A lone tryptophan, set in a helix among glutamines and a lysine, marked the binding site on this bacterial winged helix-turn-helix transcriptional regulator. The starting design was a 65-residue, three-helix minibinder. All structures were computer models, and every effect on binding was predicted from them rather than measured.

Target sequence: MAVPEPKTSNGRVRETEDALDIGNMLTQTARAYRQAVNAEIAQNGVTIRQSQVLGWLQKNGNLSQIQLARLLRIKPATLSGVLERMERDGLILRVADRSDGRRKMIGLNQCGEELAEVVVECSVRARLIAEHGLSPVEIETLREFLKRIIKNLSDH

Starting binder sequence: MSERDRLILEAVFAIQGGEFNLEQFERFGSLMEEYRNGEISSAEFDRRLDALMDEVDAEEERRRQ

This is the structural model for those sequences.
């Protein structure tokens, strides 16, 4: 019963350690990070879809339902239920478009703005958990390495 | 960009980053800032947002093939 070993060649570091370790670590890190962010948000009673709506409205200001649905990459009908609940919970309001008063926009009211800040705090907390035990230099070096990897993968 | 705006963008990216790449998020951020600041009309915002989302959709279609 040996755990399958990656291919090994004369005196070299195992191929799996060089390739799969980086690729596997990136995949596992991304999964673990998303789970941590989601857990922080869920502990505050906010669904992932609600957090997406809060974030986009906080970043942009008012948006239409069609615009939000496109940004969340879901159908407007699917978003409609999310927005109805948020409106019922006093987080969002309907606002006339600045340049076309017939067009309905969605915006955050004060309670919605406060909850959006909680979502930002959840994201920051998840990041601080992930960075625990790393020095400022280590964090910056990691950031630069990840930027380089992303660029290499995007440019080819 | 202010620290507040950066933290908001980071949160949005953390929640939805797998659906957009970094360049796309930066372009969303710039477009939205122009609209929020009143630099472009709602009609122009719609047009540019649709164009950007069309590019996102096209990128995803290429990756599926």
């Amino acid at each position: 019963m040996a755990v399958p070993e990656p291919k090994t060649s004369n005196g070299r570091v195992r191929e799996t350690e060089d390739a799969l370790d980086i690729g596997n670590m990136l995949t596992q890190t991304a999964r673990a990070y998303r789970q941590a962010v989601n857990a922080e948000i869920a502990q505050n009673g906010v669904t992932i879809r609600q957090s997406q709506v809060l974030g986009w409205l906080q970043k942009n200001g008012n948006l239409s339902q069609i615009q939000l649905a496109r940004l969340l990459r879901i159908k407007p009908a699917t978003l409609s239920g999310v927005l109805e609940r948020m409106e019922r919970d006093g987080l969002i309001l309907r606002v006339a478009d600045r340049s076309d008063g017939r067009r309905k926009m969605i915006g955050l009211n004060q309670c919605g703005e406060e909850l959006a800040e909680v979502v930002v705090e959840c994201s920051v907390r998840a990041r601080l958990i992930a960075e625990h035990g790393l020095s400022p230099v280590e964090i910056e070096t990691l950031r630069e390495f990840l930027k380089r990897i992303i660029k290499n993968l995007s440019d080819h | 960009m202010s620290e507040r705006d950066r933290l908001i963008l980071e949160a949005v990216f953390a929640i939805q980053g797998g659906e957009f790449n970094l360049e796309q998020f930066e372009r969303f951020g710039s477009l939205m800032e122009e609209y929020r600041n009143g630099e472009i009309s709602s009609a122009e915002f719609d047009r540019r947002l649709d164009a950007l989302m069309d590019e996102v959709d096209a990128e995803e279609e290429r990756r599926r093939q």

That tryptophan was the target's Trp56. The binder's first helix ran past it and Lys59, its second covered Trp56 and Leu71, and its third turned acidic side chains toward the target's Arg70, Arg73 and Arg103. Each mutant carried two replacements in the binder, so neither could be judged alone, and each was built on and compared with the running best.

The first mutant had tyrosine in place of Phe20 and serine in place of Met32, and predicted affinity rose. In the binder's loop, Tyr20 kept the ring contact with the target's Arg73, reached Trp56 and hydrogen-bonded to the Leu71 backbone. Ser32 traded methionine's nonpolar contacts for a hydrogen bond to the target's Asn60 and contact with Lys59. Both hydroxyls had found partners, a plausible source of the gain. This became the running best.

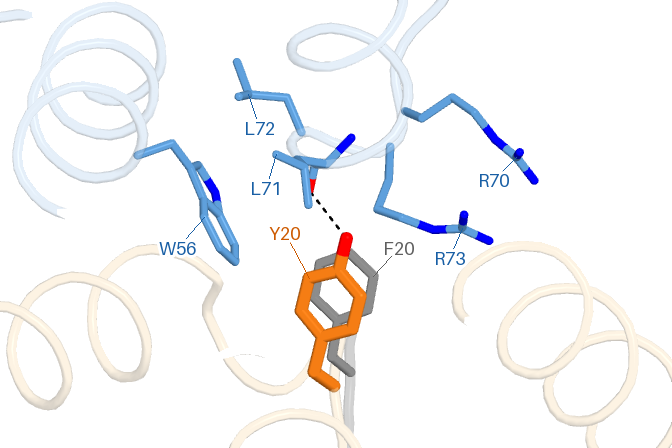
Tyrosine (orange) in place of Phe20 (gray), with the target's Trp56, Leu71 and Arg73 in blue. Dashes in these pictures mark polar contacts in a single prediction; the description keeps to bonds found in a majority of the models.

With phenylalanine in place of Glu10 and glutamate in place of Val56, predicted affinity fell. Both positions stayed at the fringe, Phe10 grazing the target's Ser123 and Glu56 grazing Arg73. Elsewhere, the binder's Gln16 lost its hydrogen bond to the target's Trp56, which may have mattered more.

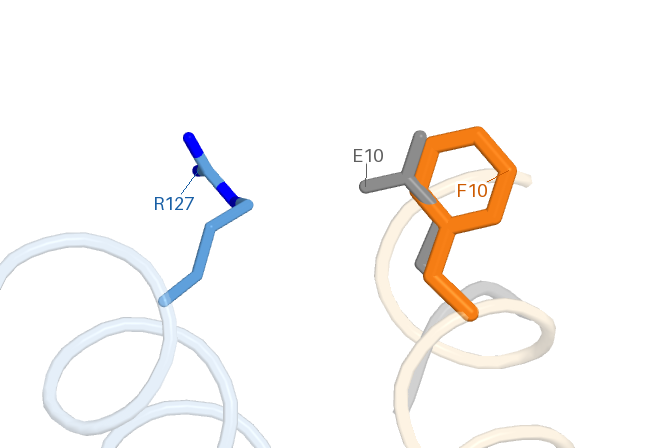
Phenylalanine in place of Glu10, near the target's Arg127.

Asparagine in place of Phe28, with methionine in place of Ser32, came out far behind in the prediction. Phe28, on the second helix, had covered the target's Trp56 and Leu71, but the small, polar asparagine reached only Trp56. Met32 touched Leu71 yet gave up the hydrogen bond to Asn60.

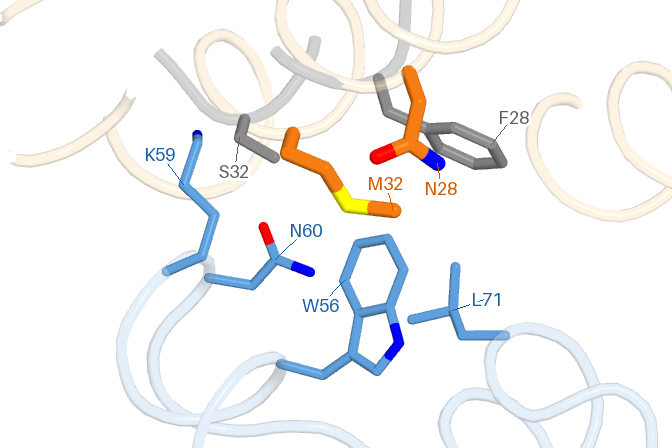
Asparagine in place of Phe28 and methionine in place of Ser32, beside the target's Trp56, Asn60 and Leu71.

Predicted affinity was lower with phenylalanine in place of Arg4 and aspartate in place of Gly17. Arg4 had formed a salt bridge with the target's Glu117, which the uncharged ring merely brushed. Asp17 gained a bridge to the target's Arg34, apparently too little to offset that loss and the loss of Gln16's bonds to the target's Trp56 and Leu71.

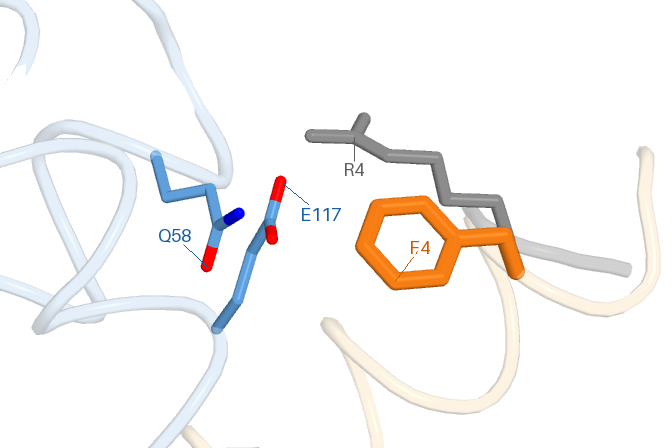
Phenylalanine in place of Arg4, near the target's Gln58 and Glu117.

Phenylalanine in place of Leu9 and glutamate in place of Ala11 lowered predicted affinity. Phe9 lay against the target's Lys59, as leucine had. Glu11 kept alanine's contact with the target's Val120 and added bonds to Ser123 and Arg127. However, the binder's Val12 left Trp56 and its Ile15 left Ile41, suggesting that added bulk had nudged the first helix.

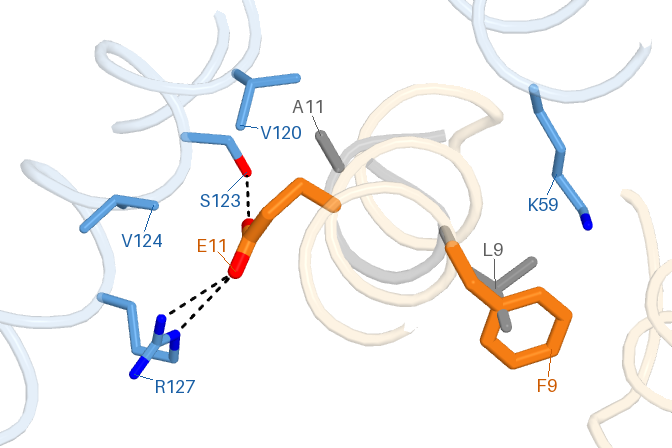
Phenylalanine in place of Leu9 and glutamate in place of Ala11, with the target's Lys59, Val120, Ser123 and Arg127.

The mutant with histidine in place of Ile8 and methionine in place of Phe28 came out behind in the prediction. Ile8 had rested against the target's Gln58 and Lys59, whereas histidine exchanged Lys59 for Val120. Met28, like asparagine before it, kept the target's Trp56 and lost Leu71, so being nonpolar did not seem enough there.

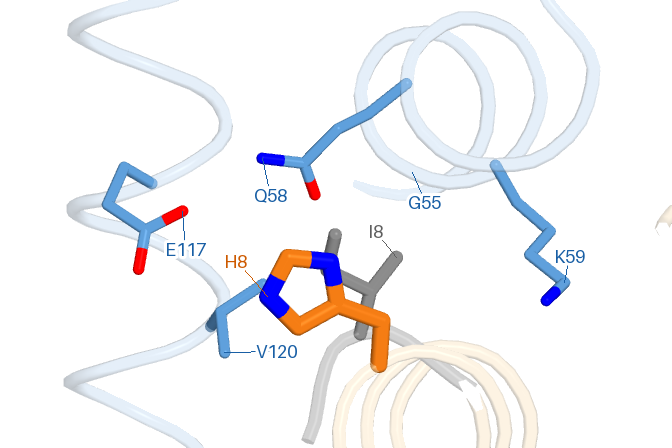
Histidine in place of Ile8, among the target's Gln58, Lys59 and Val120.

Histidine in place of Ala11 was paired with phenylalanine in place of Gln16, and predicted affinity fell. His11 added contact with the target's Val119 and a hydrogen bond to Ser123. Gln16 had hydrogen-bonded to the target's Gln52, Trp56 and Leu71 backbone. Phenylalanine occupied much the same space without those bonds, probably leaving polar groups unsatisfied.

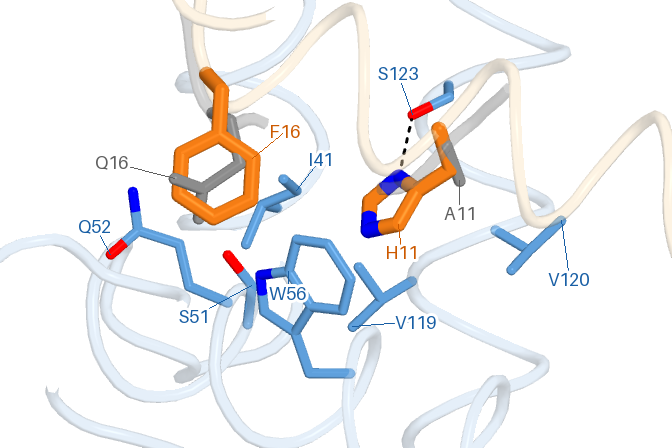
Histidine in place of Ala11 and phenylalanine in place of Gln16, with the target's Gln52, Trp56, Val120 and Ser123.

Tyrosine in place of Leu7 and histidine in place of Ser42 left predicted affinity about unchanged. Leucine's contact with the target's Val124 gave way to glancing contacts with Val120 and Arg127. Ser42 had no lasting partner, and histidine only skimmed the target's Met105. Both positions appeared peripheral, and the running best stood.

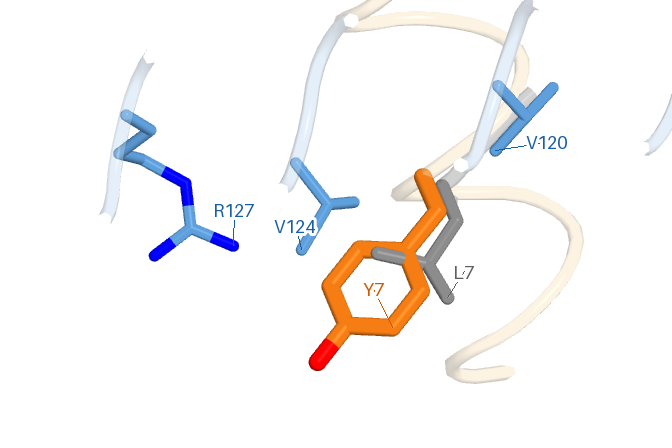
Tyrosine in place of Leu7, near the target's Val120, Val124 and Arg127.

For tyrosine in place of Ile15 and glutamate in place of Asp57, predicted affinity was lower. Ile15 had nestled against the target's Ile41, Ser51 and Gln52. Tyrosine extended to Val37 and bonded to the Val119 and Ser123 backbone, but the binder's neighboring Gln16 lost its bonds to Trp56 and Leu71, perhaps displaced by the ring. Glu57 kept aspartate's salt bridge to the target's Arg70 and lost the one to Arg73.

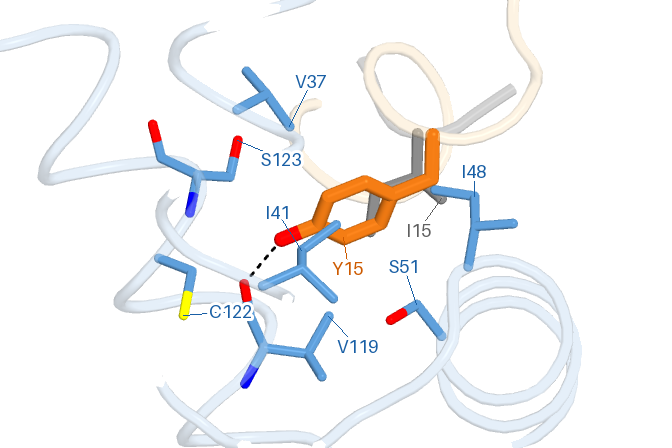
Tyrosine in place of Ile15, among the target's Val37, Ile41, Ser51, Val119 and Ser123.

Predicted affinity fell sharply with lysine in place of Ile8 and aspartate in place of Met53. Lys8 kept the target's Gln58 but lost Lys59, a like charge. On the third helix, Met53 had lain along the target's Arg70 and Arg73. Aspartate formed a salt bridge with Arg73 but gave up that packing, and the binder's Asp54 lost its bridge to Arg70. Charge seemed a poor substitute for nonpolar contact.

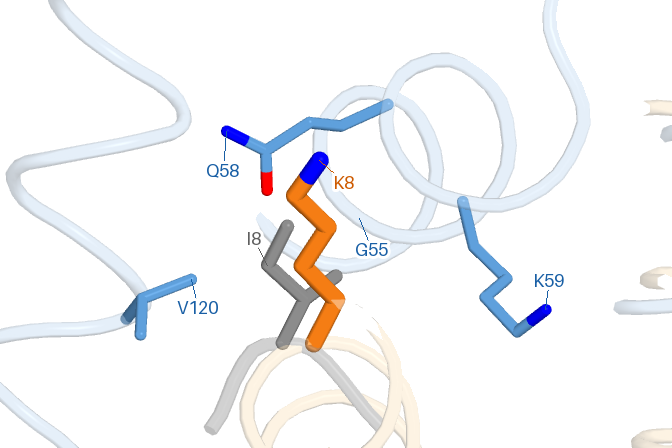
Lysine in place of Ile8, beside the target's Gln58 and Lys59.

Tyrosine in place of Arg4, together with valine in place of Phe25, came out behind in the prediction. Tyr4 exchanged the salt bridge with the target's Glu117 for a hydrogen bond to Gln58, likely a weaker tie. Neither residue at position 25 held the target consistently, though the binder's Gln16 again lost its bonds to Trp56 and Leu71.

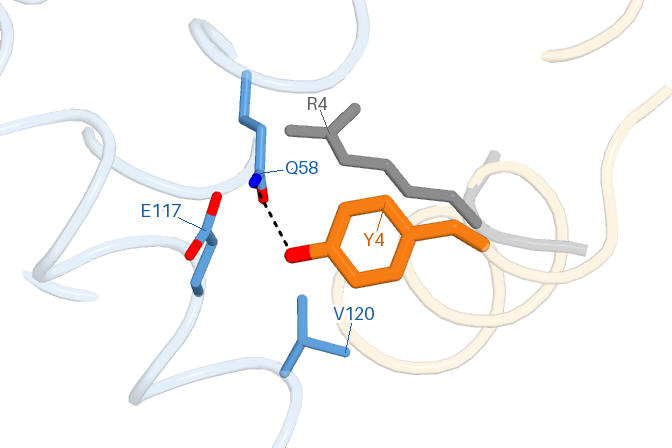
Tyrosine in place of Arg4, near the target's Gln58 and Glu117.

With glutamine in place of Ile15 and alanine in place of Leu49, predicted affinity was much lower. Gln15 hydrogen-bonded to the target's Ser51 but brought a polar amide against Ile41, probably a poor match. Alanine was too short to keep leucine's contact with the target's Gln67.

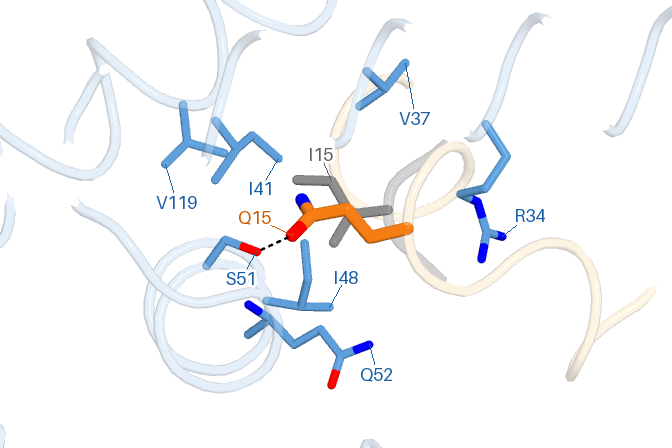
Glutamine in place of Ile15, among the target's Arg34, Ile41, Ser51 and Gln52.

Combining tyrosine in place of Arg4 with aspartate in place of Met53 sent predicted affinity far down. The binder took a different pose, with Tyr4 against the target's Arg143 and Asp53 against Lys75. Losing the Glu117 salt bridge and the packing along Arg70 and Arg73 together may have unmoored the original arrangement.

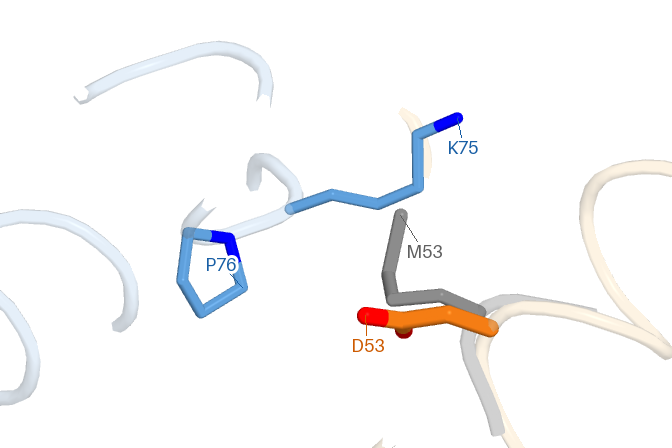
Aspartate in place of Met53, near the target's Lys75 and Pro76, with the old binder laid onto the new pose.

Tyrosine in place of Arg36 and phenylalanine in place of Val56 came out far behind in the prediction. Arg36 had donated hydrogen bonds to the backbone of the target's Gln58 and Lys59, a stretch tyrosine only skirted. Phe56, like valine, scarcely met the target's Arg73. The lost bonds may have contributed, but the contacts did not clearly explain so large a drop.

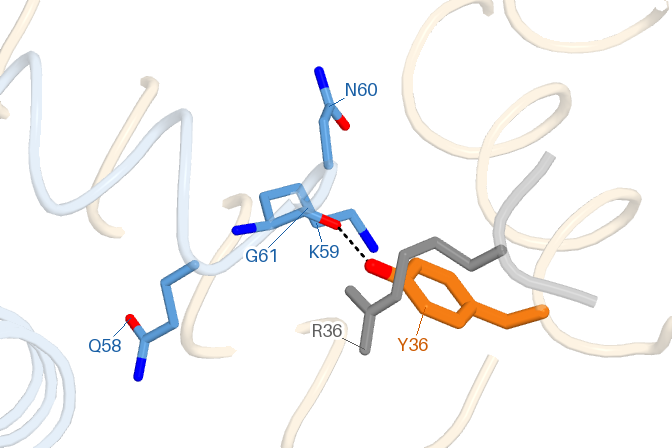
Tyrosine in place of Arg36, beside the target's Gln58, Lys59, Asn60 and Gly61.

With glutamate in place of Asp5 and isoleucine in place of Val12, predicted affinity was higher. Aspartate had hardly reached the target's Lys59, while the longer glutamate formed a salt bridge with it. Ile12 kept valine's contacts with the target's Gly55 and Trp56 and also reached Lys59. An extra carbon at each position apparently closed small gaps, and this mutant became the running best.

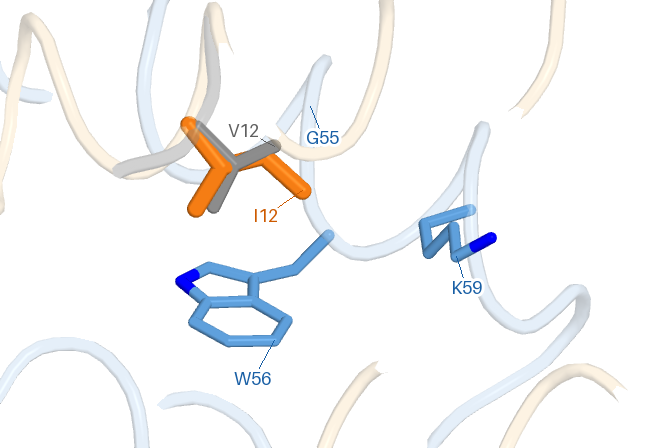
Isoleucine in place of Val12, against the target's Gly55, Trp56 and Lys59.

Glutamine in place of Glu5 and aspartate in place of Glu19 raised predicted affinity. Gln5 held the target's Lys59 by a hydrogen bond, while the binder's Glu33 took up a salt bridge to that lysine, so position 5 seemed not to need a charge. Asp19 lay against the target's Arg73, as glutamate had. The contacts only partly explained the gain. Both replacements entered the running best.

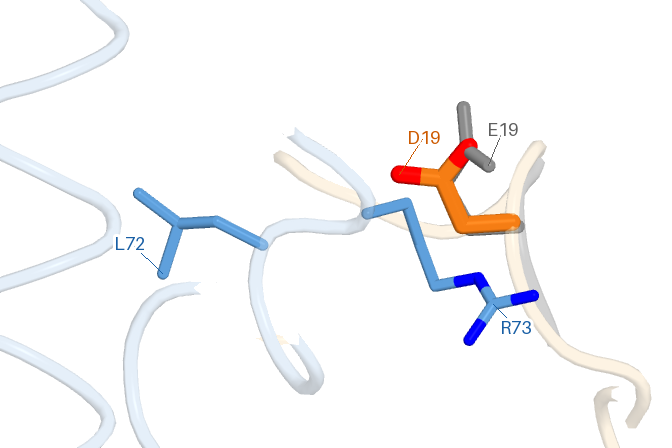
Aspartate in place of Glu19, beside the target's Leu72 and Arg73.

Predicted affinity fell with tyrosine in place of Phe25 and glutamate in place of Asp46. Phe25 by now touched the target's Trp56, and tyrosine did the same. Glu46 kept the salt bridge to the target's Arg103 but lost the hydrogen bond to Gln67, which may have suited the shorter acid.

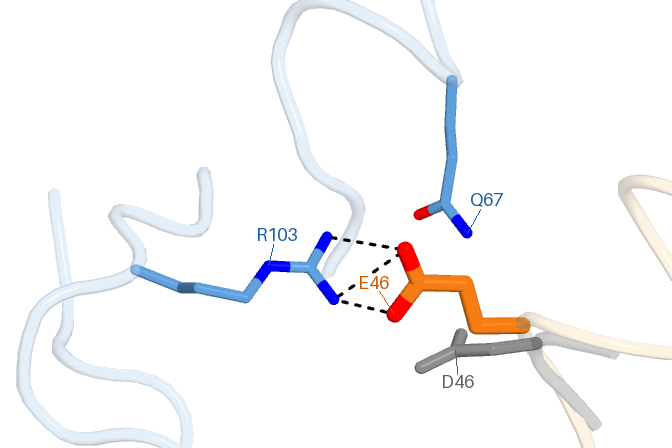
Glutamate in place of Asp46, with the target's Gln67 and Arg103.

The mutant with phenylalanine in place of Leu9 and tyrosine in place of Phe28 had much lower predicted affinity. Phe9 still met the target's Lys59, and Tyr28 kept Trp56 and Leu71 while adding a hydrogen bond to Asn60. Yet the binder's Ser32, Phe45 and Leu49 lost contacts with the target's Lys59, Asn60 and Leu71, respectively, so the hydroxyl may have crowded a snug junction.

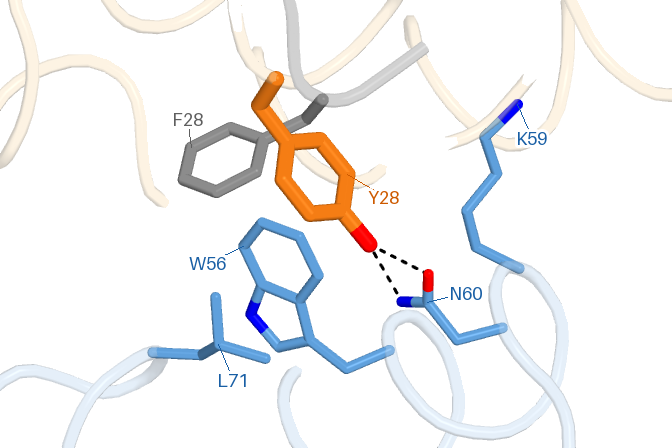
Tyrosine in place of Phe28, among the target's Trp56, Lys59, Asn60 and Leu71.

The best design overall carried glutamine in place of Asp5, isoleucine in place of Val12, aspartate in place of Glu19, tyrosine in place of Phe20 and serine in place of Met32. Its predicted affinity was far higher than the starting design's, and its interface was modelled with confidence.

Final binder sequence: MSERQRLILEAIFAIQGGDYNLEQFERFGSLSEEYRNGEISSAEFDRRLDALMDEVDAEEERRRQ

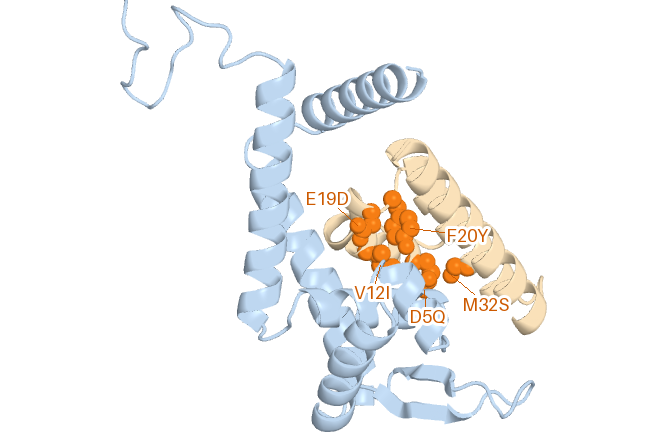
The final complex, with the target pale blue, the binder pale orange and the side chains that differ from the start as orange spheres.

Taken together, with the caution that replacements always came in pairs, the predictions favored a close nonpolar fit around the target's Trp56 and Leu71, supplied by the binder's Ile12 and Phe28. Along the first helix they favored aliphatic side chains at 8, 9 and 15 and a small one at 11, facing the target's Val120. Polar groups did well where they had a definite partner: the binder's Gln16 at Trp56 and the Leu71 backbone, Tyr20 at that same backbone, Ser32 at Asn60, and Gln5 at Lys59. The favored binder also kept Arg4 opposite the target's Glu117 and Arg36 near Lys59. Its third helix offered Leu49 and Met53 for packing, and short acids at 46, 54 and 57 for the target's Arg103, Arg70 and Arg73.

The predictions disfavored mutants with rings at binder positions 4, 9 or 36, extra bulk at 11, polar or charged side chains at 8, 15 or 53, or any substitute tried for Phe28. Most of all, they argued against gaining a new hydrogen bond or salt bridge at the cost of the existing fit.